Designing a Minibinder for a NUDIX Domain-Containing Protein

A lone tryptophan, set in a loop, is the most distinctive residue of our site, a stretch of helices and loops on a NUDIX domain-containing protein. All structures and changes in binding here are computed predictions, not laboratory measurements.

Target: MKIRTAARVVLLNAAGEVFLLHARDLHDDSRRWWLTCGGGAEMGETPQQTAARELAEETGLVCEPAELLGPLATRRAVIEFTERTLHQDEVFFGLVSEDEFDLADAVWTEVEKRSIVGGRWWSQDELRRTTATVYPSRLTELMDLVRSGTAPAVPLVLD

Starting binder, 92 residues: SYLDRLSPERRAEFERGQRAIAGVLERNPEAKMFGAKTHERLVAQFAAPGRTPAQNAKTVRNYKRLLRVIRKMVSDPEDRRIIDRQIAVASQ

From the binder's second helix, M33 rests on target E42 and E45, F34 on target Q49, A52 and R53, and K37 on target E57, while R41 hydrogen-bonds to the target backbone. The binder's loop residue R51 pairs with target D105. From its third helix, K58 and N62 bond to the target backbone, R61 and R65 pair with target D99, and K72 pairs with target E64. This design is our first running best.

1. Problem: Does M33A/R65K show enhanced predicted affinity over the running best? Solution: Yes, enhanced, and both mutations are carried forward. Alanine gives up methionine's packing against target E42 and E45. K65 loses arginine's backbone bond to target V62, but adds contact with target C63 and moves its salt bridge from target D99 to E67. Either mutation could be responsible.

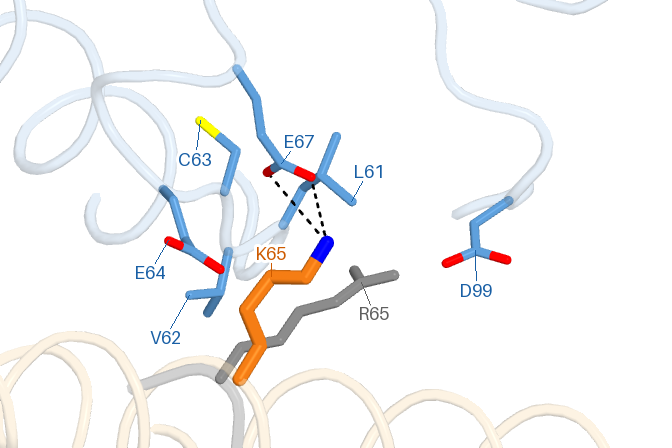
R65K is shown with the old side chain gray, the new one orange, and target residues, including V62, C63, E67 and D99, blue. Throughout, dashed lines are the polar contacts of just the one model drawn; only those that persist from model to model count as bonds in the text.

2. Problem: Does K37R/L66M help or hurt? Solution: It is predicted to hurt, so we keep neither. R37 forms salt bridges with target E42 and E57 but approaches the positive target R53, and binder T38, K58 and K65 lose some packing. Binder position 66 only grazes target V62 either way. Repulsion and poorer seating may outweigh the new bridges.

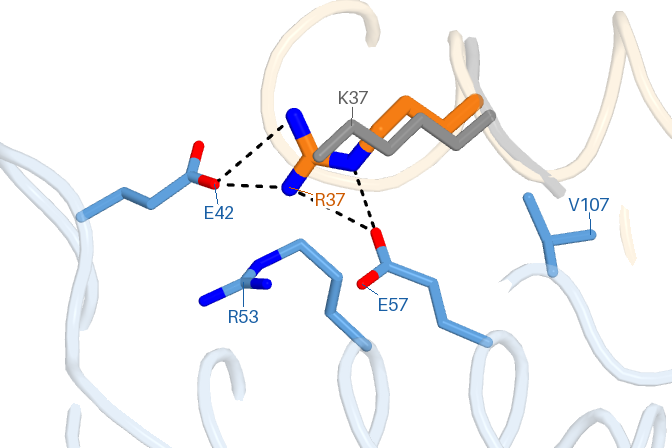
K37R is shown with target E42, R53 and E57.

3. Problem: Does E40Y/R41Q improve predicted binding, or is it a liability? Solution: It's a liability, and is dropped. Binder position 40 has no lasting target contact before or after. Glutamine exchanges arginine's backbone bonds to target A56 and E57 for a bond to target D105. Removing a positive charge beside this acidic surface plausibly contributes.

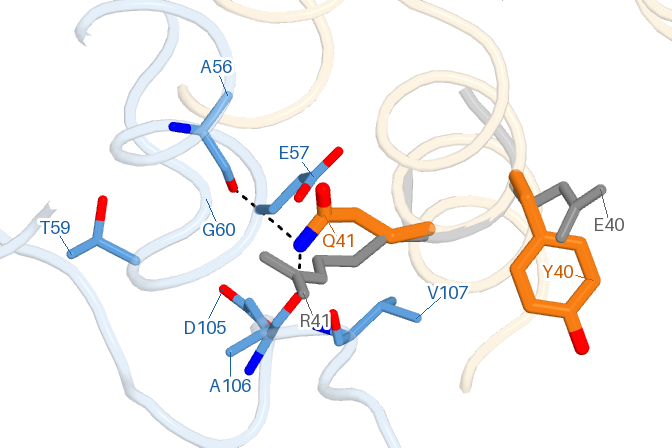
E40Y/R41Q is shown with target A56, E57, D105 and V107.

4. Problem: Would you say F34Y/L66R makes a better or a worse binder? Solution: A far worse one, by prediction, and we discard it. Binder F34 had nestled against target Q49, A52, R53 and P65, with binder L66 skimming target V62. The variant cannot be placed reliably, so we can only suspect that a hydroxyl or a charge suits these spots poorly.

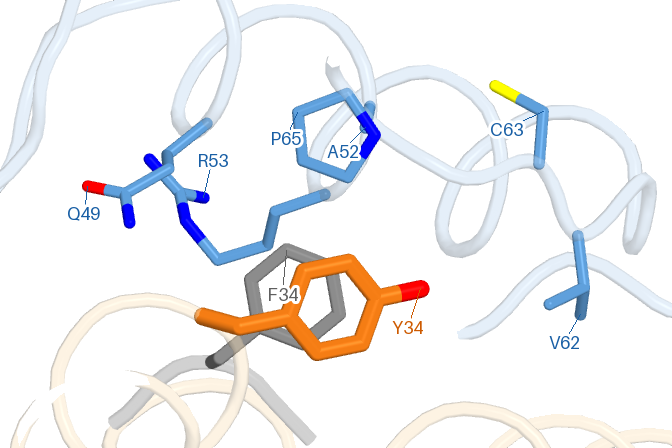
F34Y is shown with target Q49, A52, R53 and P65.

5. Problem: With E30N/R41Q, is modelled binding tightened or loosened? Solution: Loosened, by the look of it, and the running best stands. Binder position 30 loses its faint touch on target Q49. Q41 still bonds to the backbone of target E57 but not A56, and binder K58 stops packing against target E100. Both rounds containing R41Q have lost ground, which implicates it without isolating it.

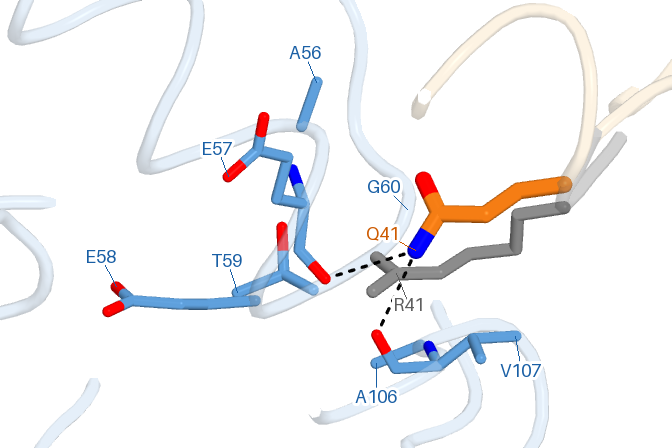
R41Q is shown with target A56, E57 and V107.

6. Problem: Gain, loss or no change from A33N/N62L? Solution: A predicted loss, so neither stays. N33 gains packing against target E42 and a hydrogen bond to target E45. L62 still leans on target V62 but gives up asparagine's backbone bonds to target G60 and V62, perhaps with too little in return.

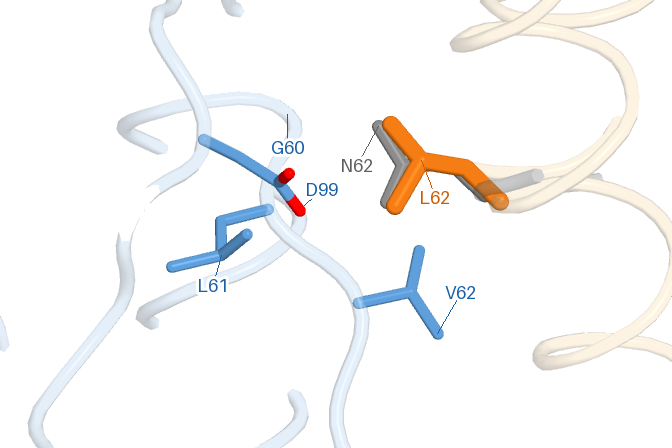
N62L is shown with target G60, L61 and V62.

7. Problem: Does L42Y/R51N show enhanced affinity over the running best? Solution: No, predicted affinity is greatly diminished, and the pair is dropped. Unlike leucine, Y42 reaches from the second helix to bond with the backbone of target G60, but binder R41 and N62 lose backbone bonds of their own. N51 also forfeits the salt bridge to target D105. Crowding by the ring, the lost charge, or both may be at fault.

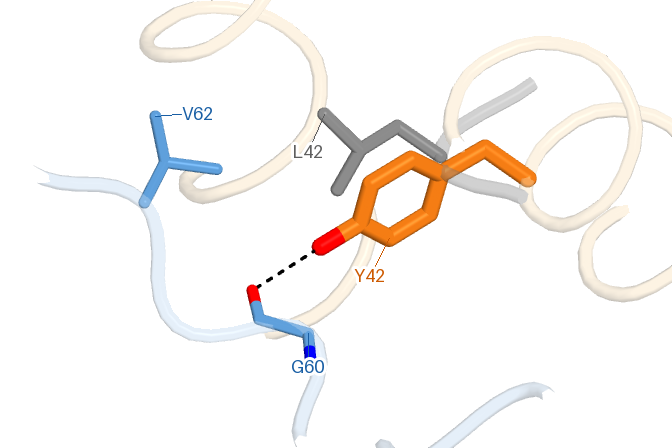
L42Y is shown with target G60 and V62.

8. Problem: Does L42Y/V69A help or hurt? Solution: It hurts predicted binding badly and is set aside. Alanine shortens a third-helix side chain that lay against target E64, and no dependable arrangement of the complex emerges. L42Y is common to this round and the previous one, so its bulk is a reasonable suspect.

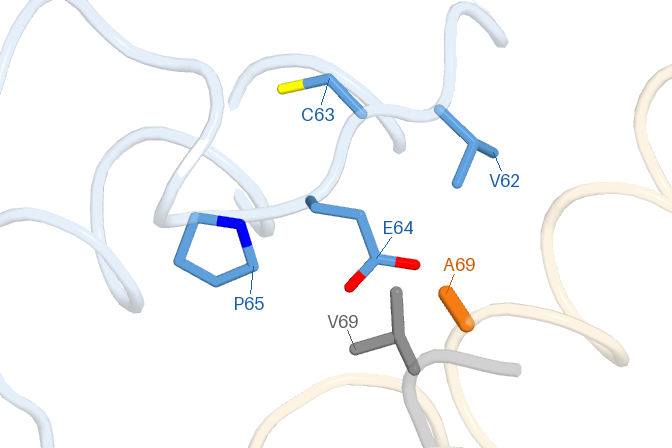
V69A is shown with target E64 and P65.

9. Problem: Does A33L/F34S improve binding, or is it a liability? Solution: It's a severe predicted liability, and we keep neither. Binder A33 only brushed target E42 and R53, whereas F34 covered the target helix around A52. The variant's placement is too uncertain to read, but a small polar serine seems unlikely to replace the ring's broad packing surface.

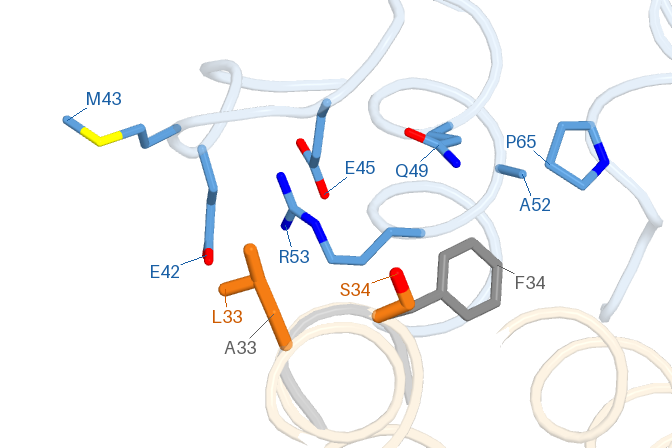
A33L/F34S, laid onto the earlier design's pose, is shown with target E42, Q49, A52 and R53.

10. Problem: Could you judge whether L42M/K58F makes a better or a worse binder? Solution: A far better one, by prediction, and it becomes the running best. K58 had contacted target E100 and F101; F58 settles among target G60, L61, F101 and L103. M42 lightly touches target G60 and V62. Binder T38 gains a backbone bond to target E57, and binder N62 trades its bond to target G60 for wider packing. Burying a ring in a hydrophobic patch is the likely benefit, though methionine may share the credit.

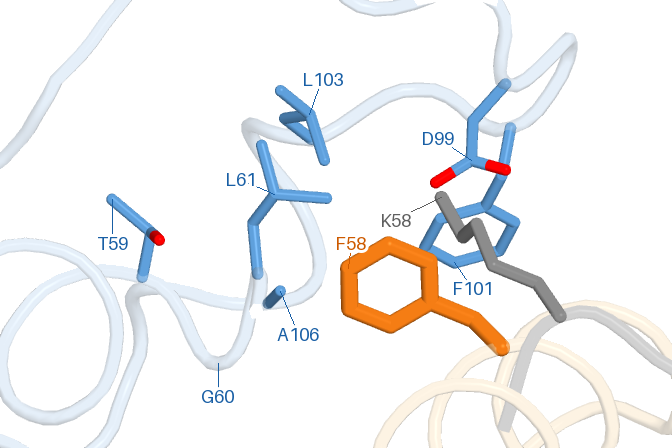
K58F is shown with target G60, L61, F101 and L103.

11. Problem: With R41E/L66Q, is modelled binding tightened or loosened? Solution: Greatly loosened, it appears, and the pair is discarded. In the running best, R41 bonds to the backbone of target E57 and L66 rests on target V62. The variant finds no convincing fit. Glutamate may be repelled by the acidic surface, and glutamine is a less natural partner for valine.

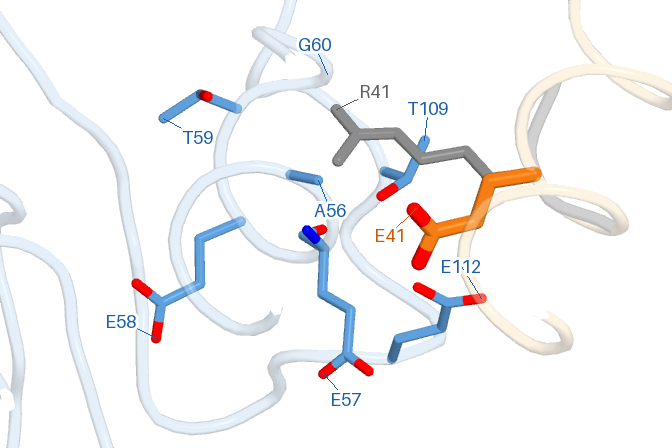
R41E, laid onto the earlier design's pose, is shown with target E57, E58, T109 and E112.

12. Problem: Gain, loss or no change from R41E/R61G? Solution: A large predicted loss, leaving the running best unchanged. The charge at binder position 41 is reversed again, while glycine removes the side chain that paired with target D99 and may weaken the third helix. With no trustworthy complex to inspect, the contacts cannot apportion blame.

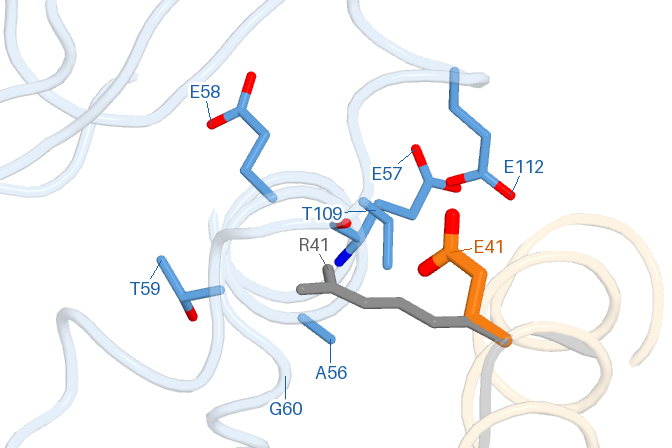
R41E is overlaid on the earlier design's pose beside target A56, E57 and T109.

13. Problem: Does K37R/N62R show enhanced predicted affinity over the running best? Solution: No, sharply diminished, and neither is kept. R37 lies against target E57 as lysine did. R62 bonds to the backbone of target T59 but leaves target L61 and V62. Binder F58 slips off target G60 and L61, and binder T38 loses its backbone bond. The long arginine may disrupt its neighbours' fit.

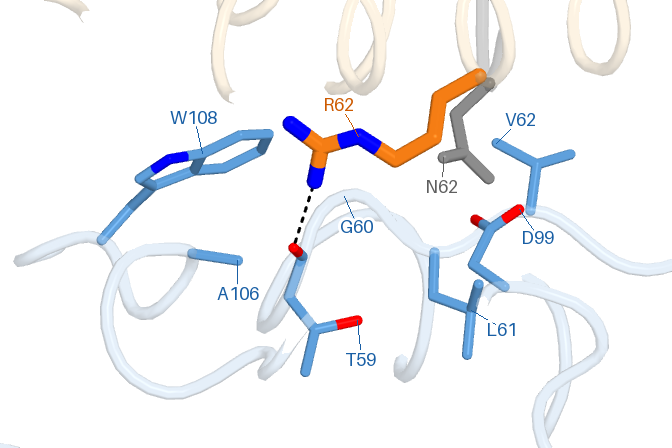
N62R is shown with target T59, G60, L61 and V62.

14. Problem: Does N62M/M73Y help or hurt? Solution: Neither, as predicted, so the running best stays. M62 keeps packing against target L61 and V62 without asparagine's backbone bond, and Y73 turns a faint contact with target Q49 into a hydrogen bond. Either asparagine's bond is dispensable here or the new contacts offset its loss.

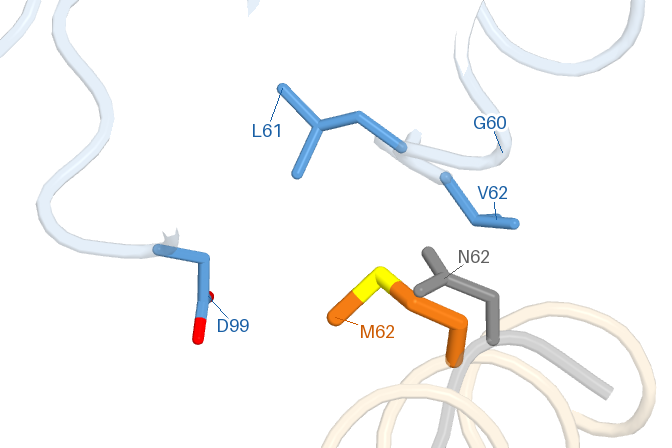
N62M is shown with target G60, L61 and V62.

15. Problem: Does F58Y/R61P improve predicted binding, or is it a liability? Solution: Neither; it's neutral, and is not adopted. The binder shifts, with Y58 lying against target E100, F101 and D102, away from target L61 and L103. P61 loses the bridge to target D99. Binder K37 and T38 also lose contacts, but binder R41 gains others at target A104, D105 and V107, which may compensate.

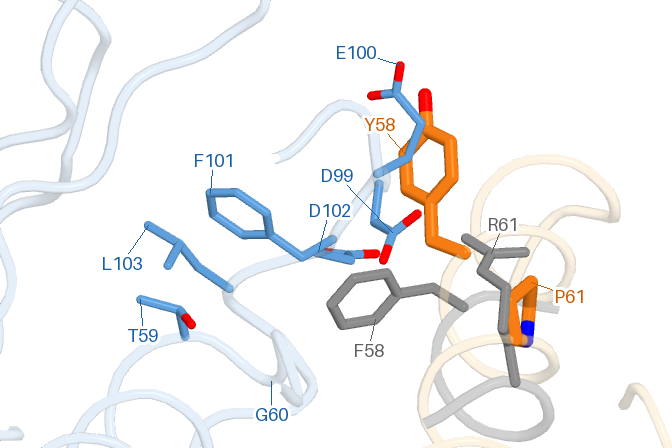
F58Y/R61P is shown with target D99, E100, F101 and D102.

16. Problem: Would you expect R41Y/F58M to make a better or a worse binder? Solution: A worse one, by prediction, and we drop it. The binder shifts here too. Y41 leaves target E57 for the target stretch from A104 to V107, while M58 retains target F101 but loses target G60, L61 and L103. New hydrogen bonds from binder Q45 and Q55 apparently fail to make up the difference.

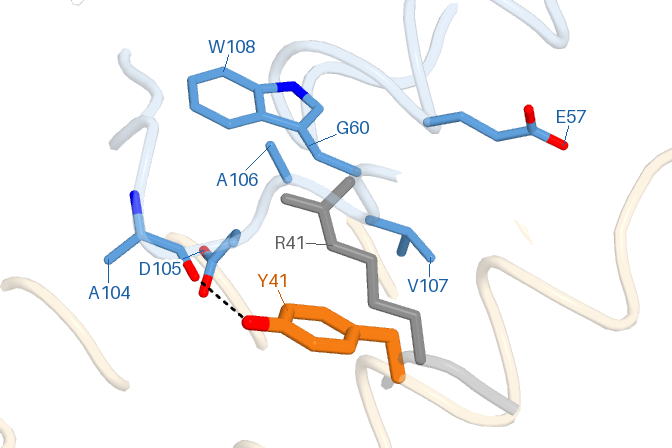
R41Y is shown with target E57, A104, D105 and V107.

17. Problem: With N62K/K65M, is modelled binding tightened or loosened? Solution: Much loosened, by the look of it, and neither is retained. Binder N62 and K65 had lined the target loop from G60 to E64, with K65 bridging to target E67. The variant has no reliable placement. Methionine cannot make that bridge, and lysine at binder position 62 may fit poorly, as arginine seemed to.

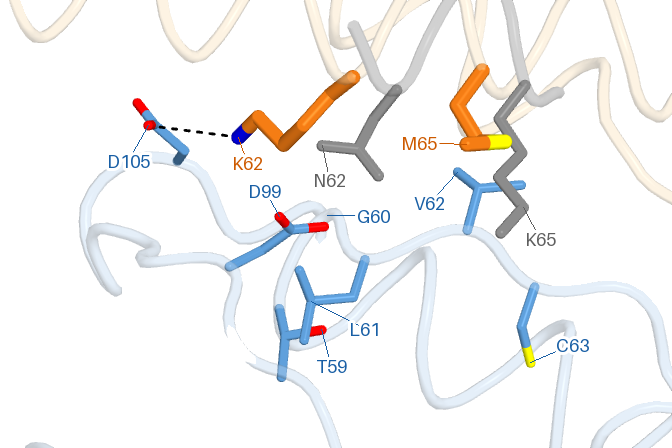
N62K/K65M, laid onto the earlier design's pose, is shown with target G60, L61, V62 and C63.

18. Problem: Gain, loss or no change from K32H/R68Q? Solution: A predicted gain, and both are carried forward. Binder position 32, in the second helix, makes no sustained contact either way. In the third helix, Q68 just reaches target E64, where arginine had no stable partner, and binder K72 adds packing against that same glutamate. These small changes do not clearly explain the gain.

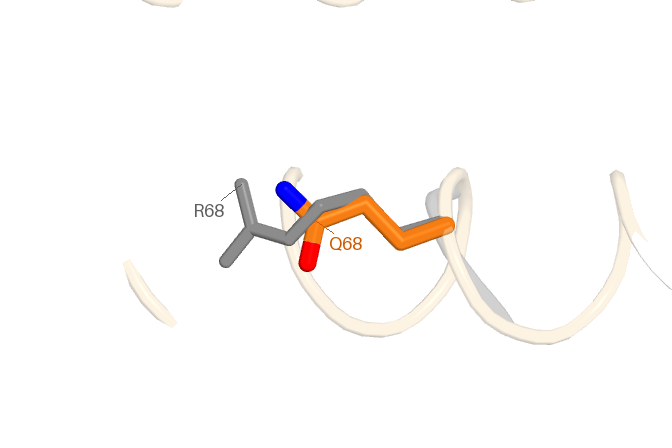
R68Q is shown with no target residue close enough to be drawn.

The overall best design is K32H/M33A/L42M/K58F/R65K/R68Q. It is predicted to bind far better than the starting design, and its interface is modelled with confidence.

Final binder: SYLDRLSPERRAEFERGQRAIAGVLERNPEAHAFGAKTHERMVAQFAAPGRTPAQNAFTVRNYKKLLQVIRKMVSDPEDRRIIDRQIAVASQ

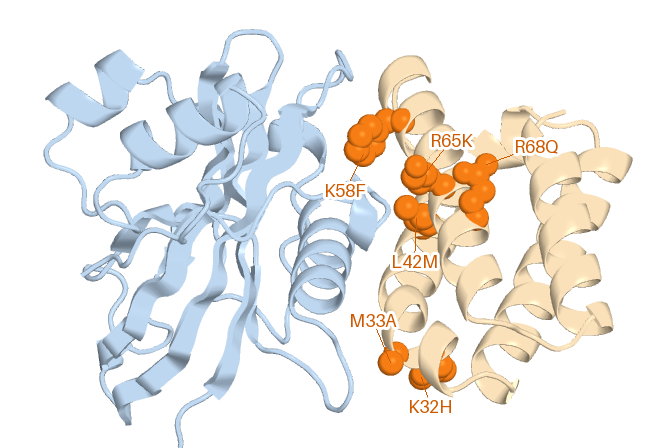
The final complex is shown with the target pale blue, the binder pale orange, and side chains that differ from the start as orange spheres.

What, then, does this target want? Mutations always come in pairs here, so single-position lessons are inferences. The predictions favor an aromatic anchor on each contacting helix: binder F34 against target A52 and R53, and binder F58 among target L61, F101 and L103. Along the target loop from G60 to V62, they favor uncharged side chains: methionine at binder position 42, asparagine or possibly methionine at 62, and leucine at 66.

Around this core, they favor positive charges facing the target's acids. Binder R41 bonds to the backbone of target E57, lies against the tryptophan, target W108, and pairs with target E110. Binder K65 pairs with target E67, and binder K72 with target E64. The bridge from binder R61 to target D99 seems more negotiable.

In the binder, the predictions argue against replacing F34 or R41, especially reversing the latter's charge, and against tyrosine at 42, arginine at 37, polar or charged residues at 66, and long positive side chains at 62.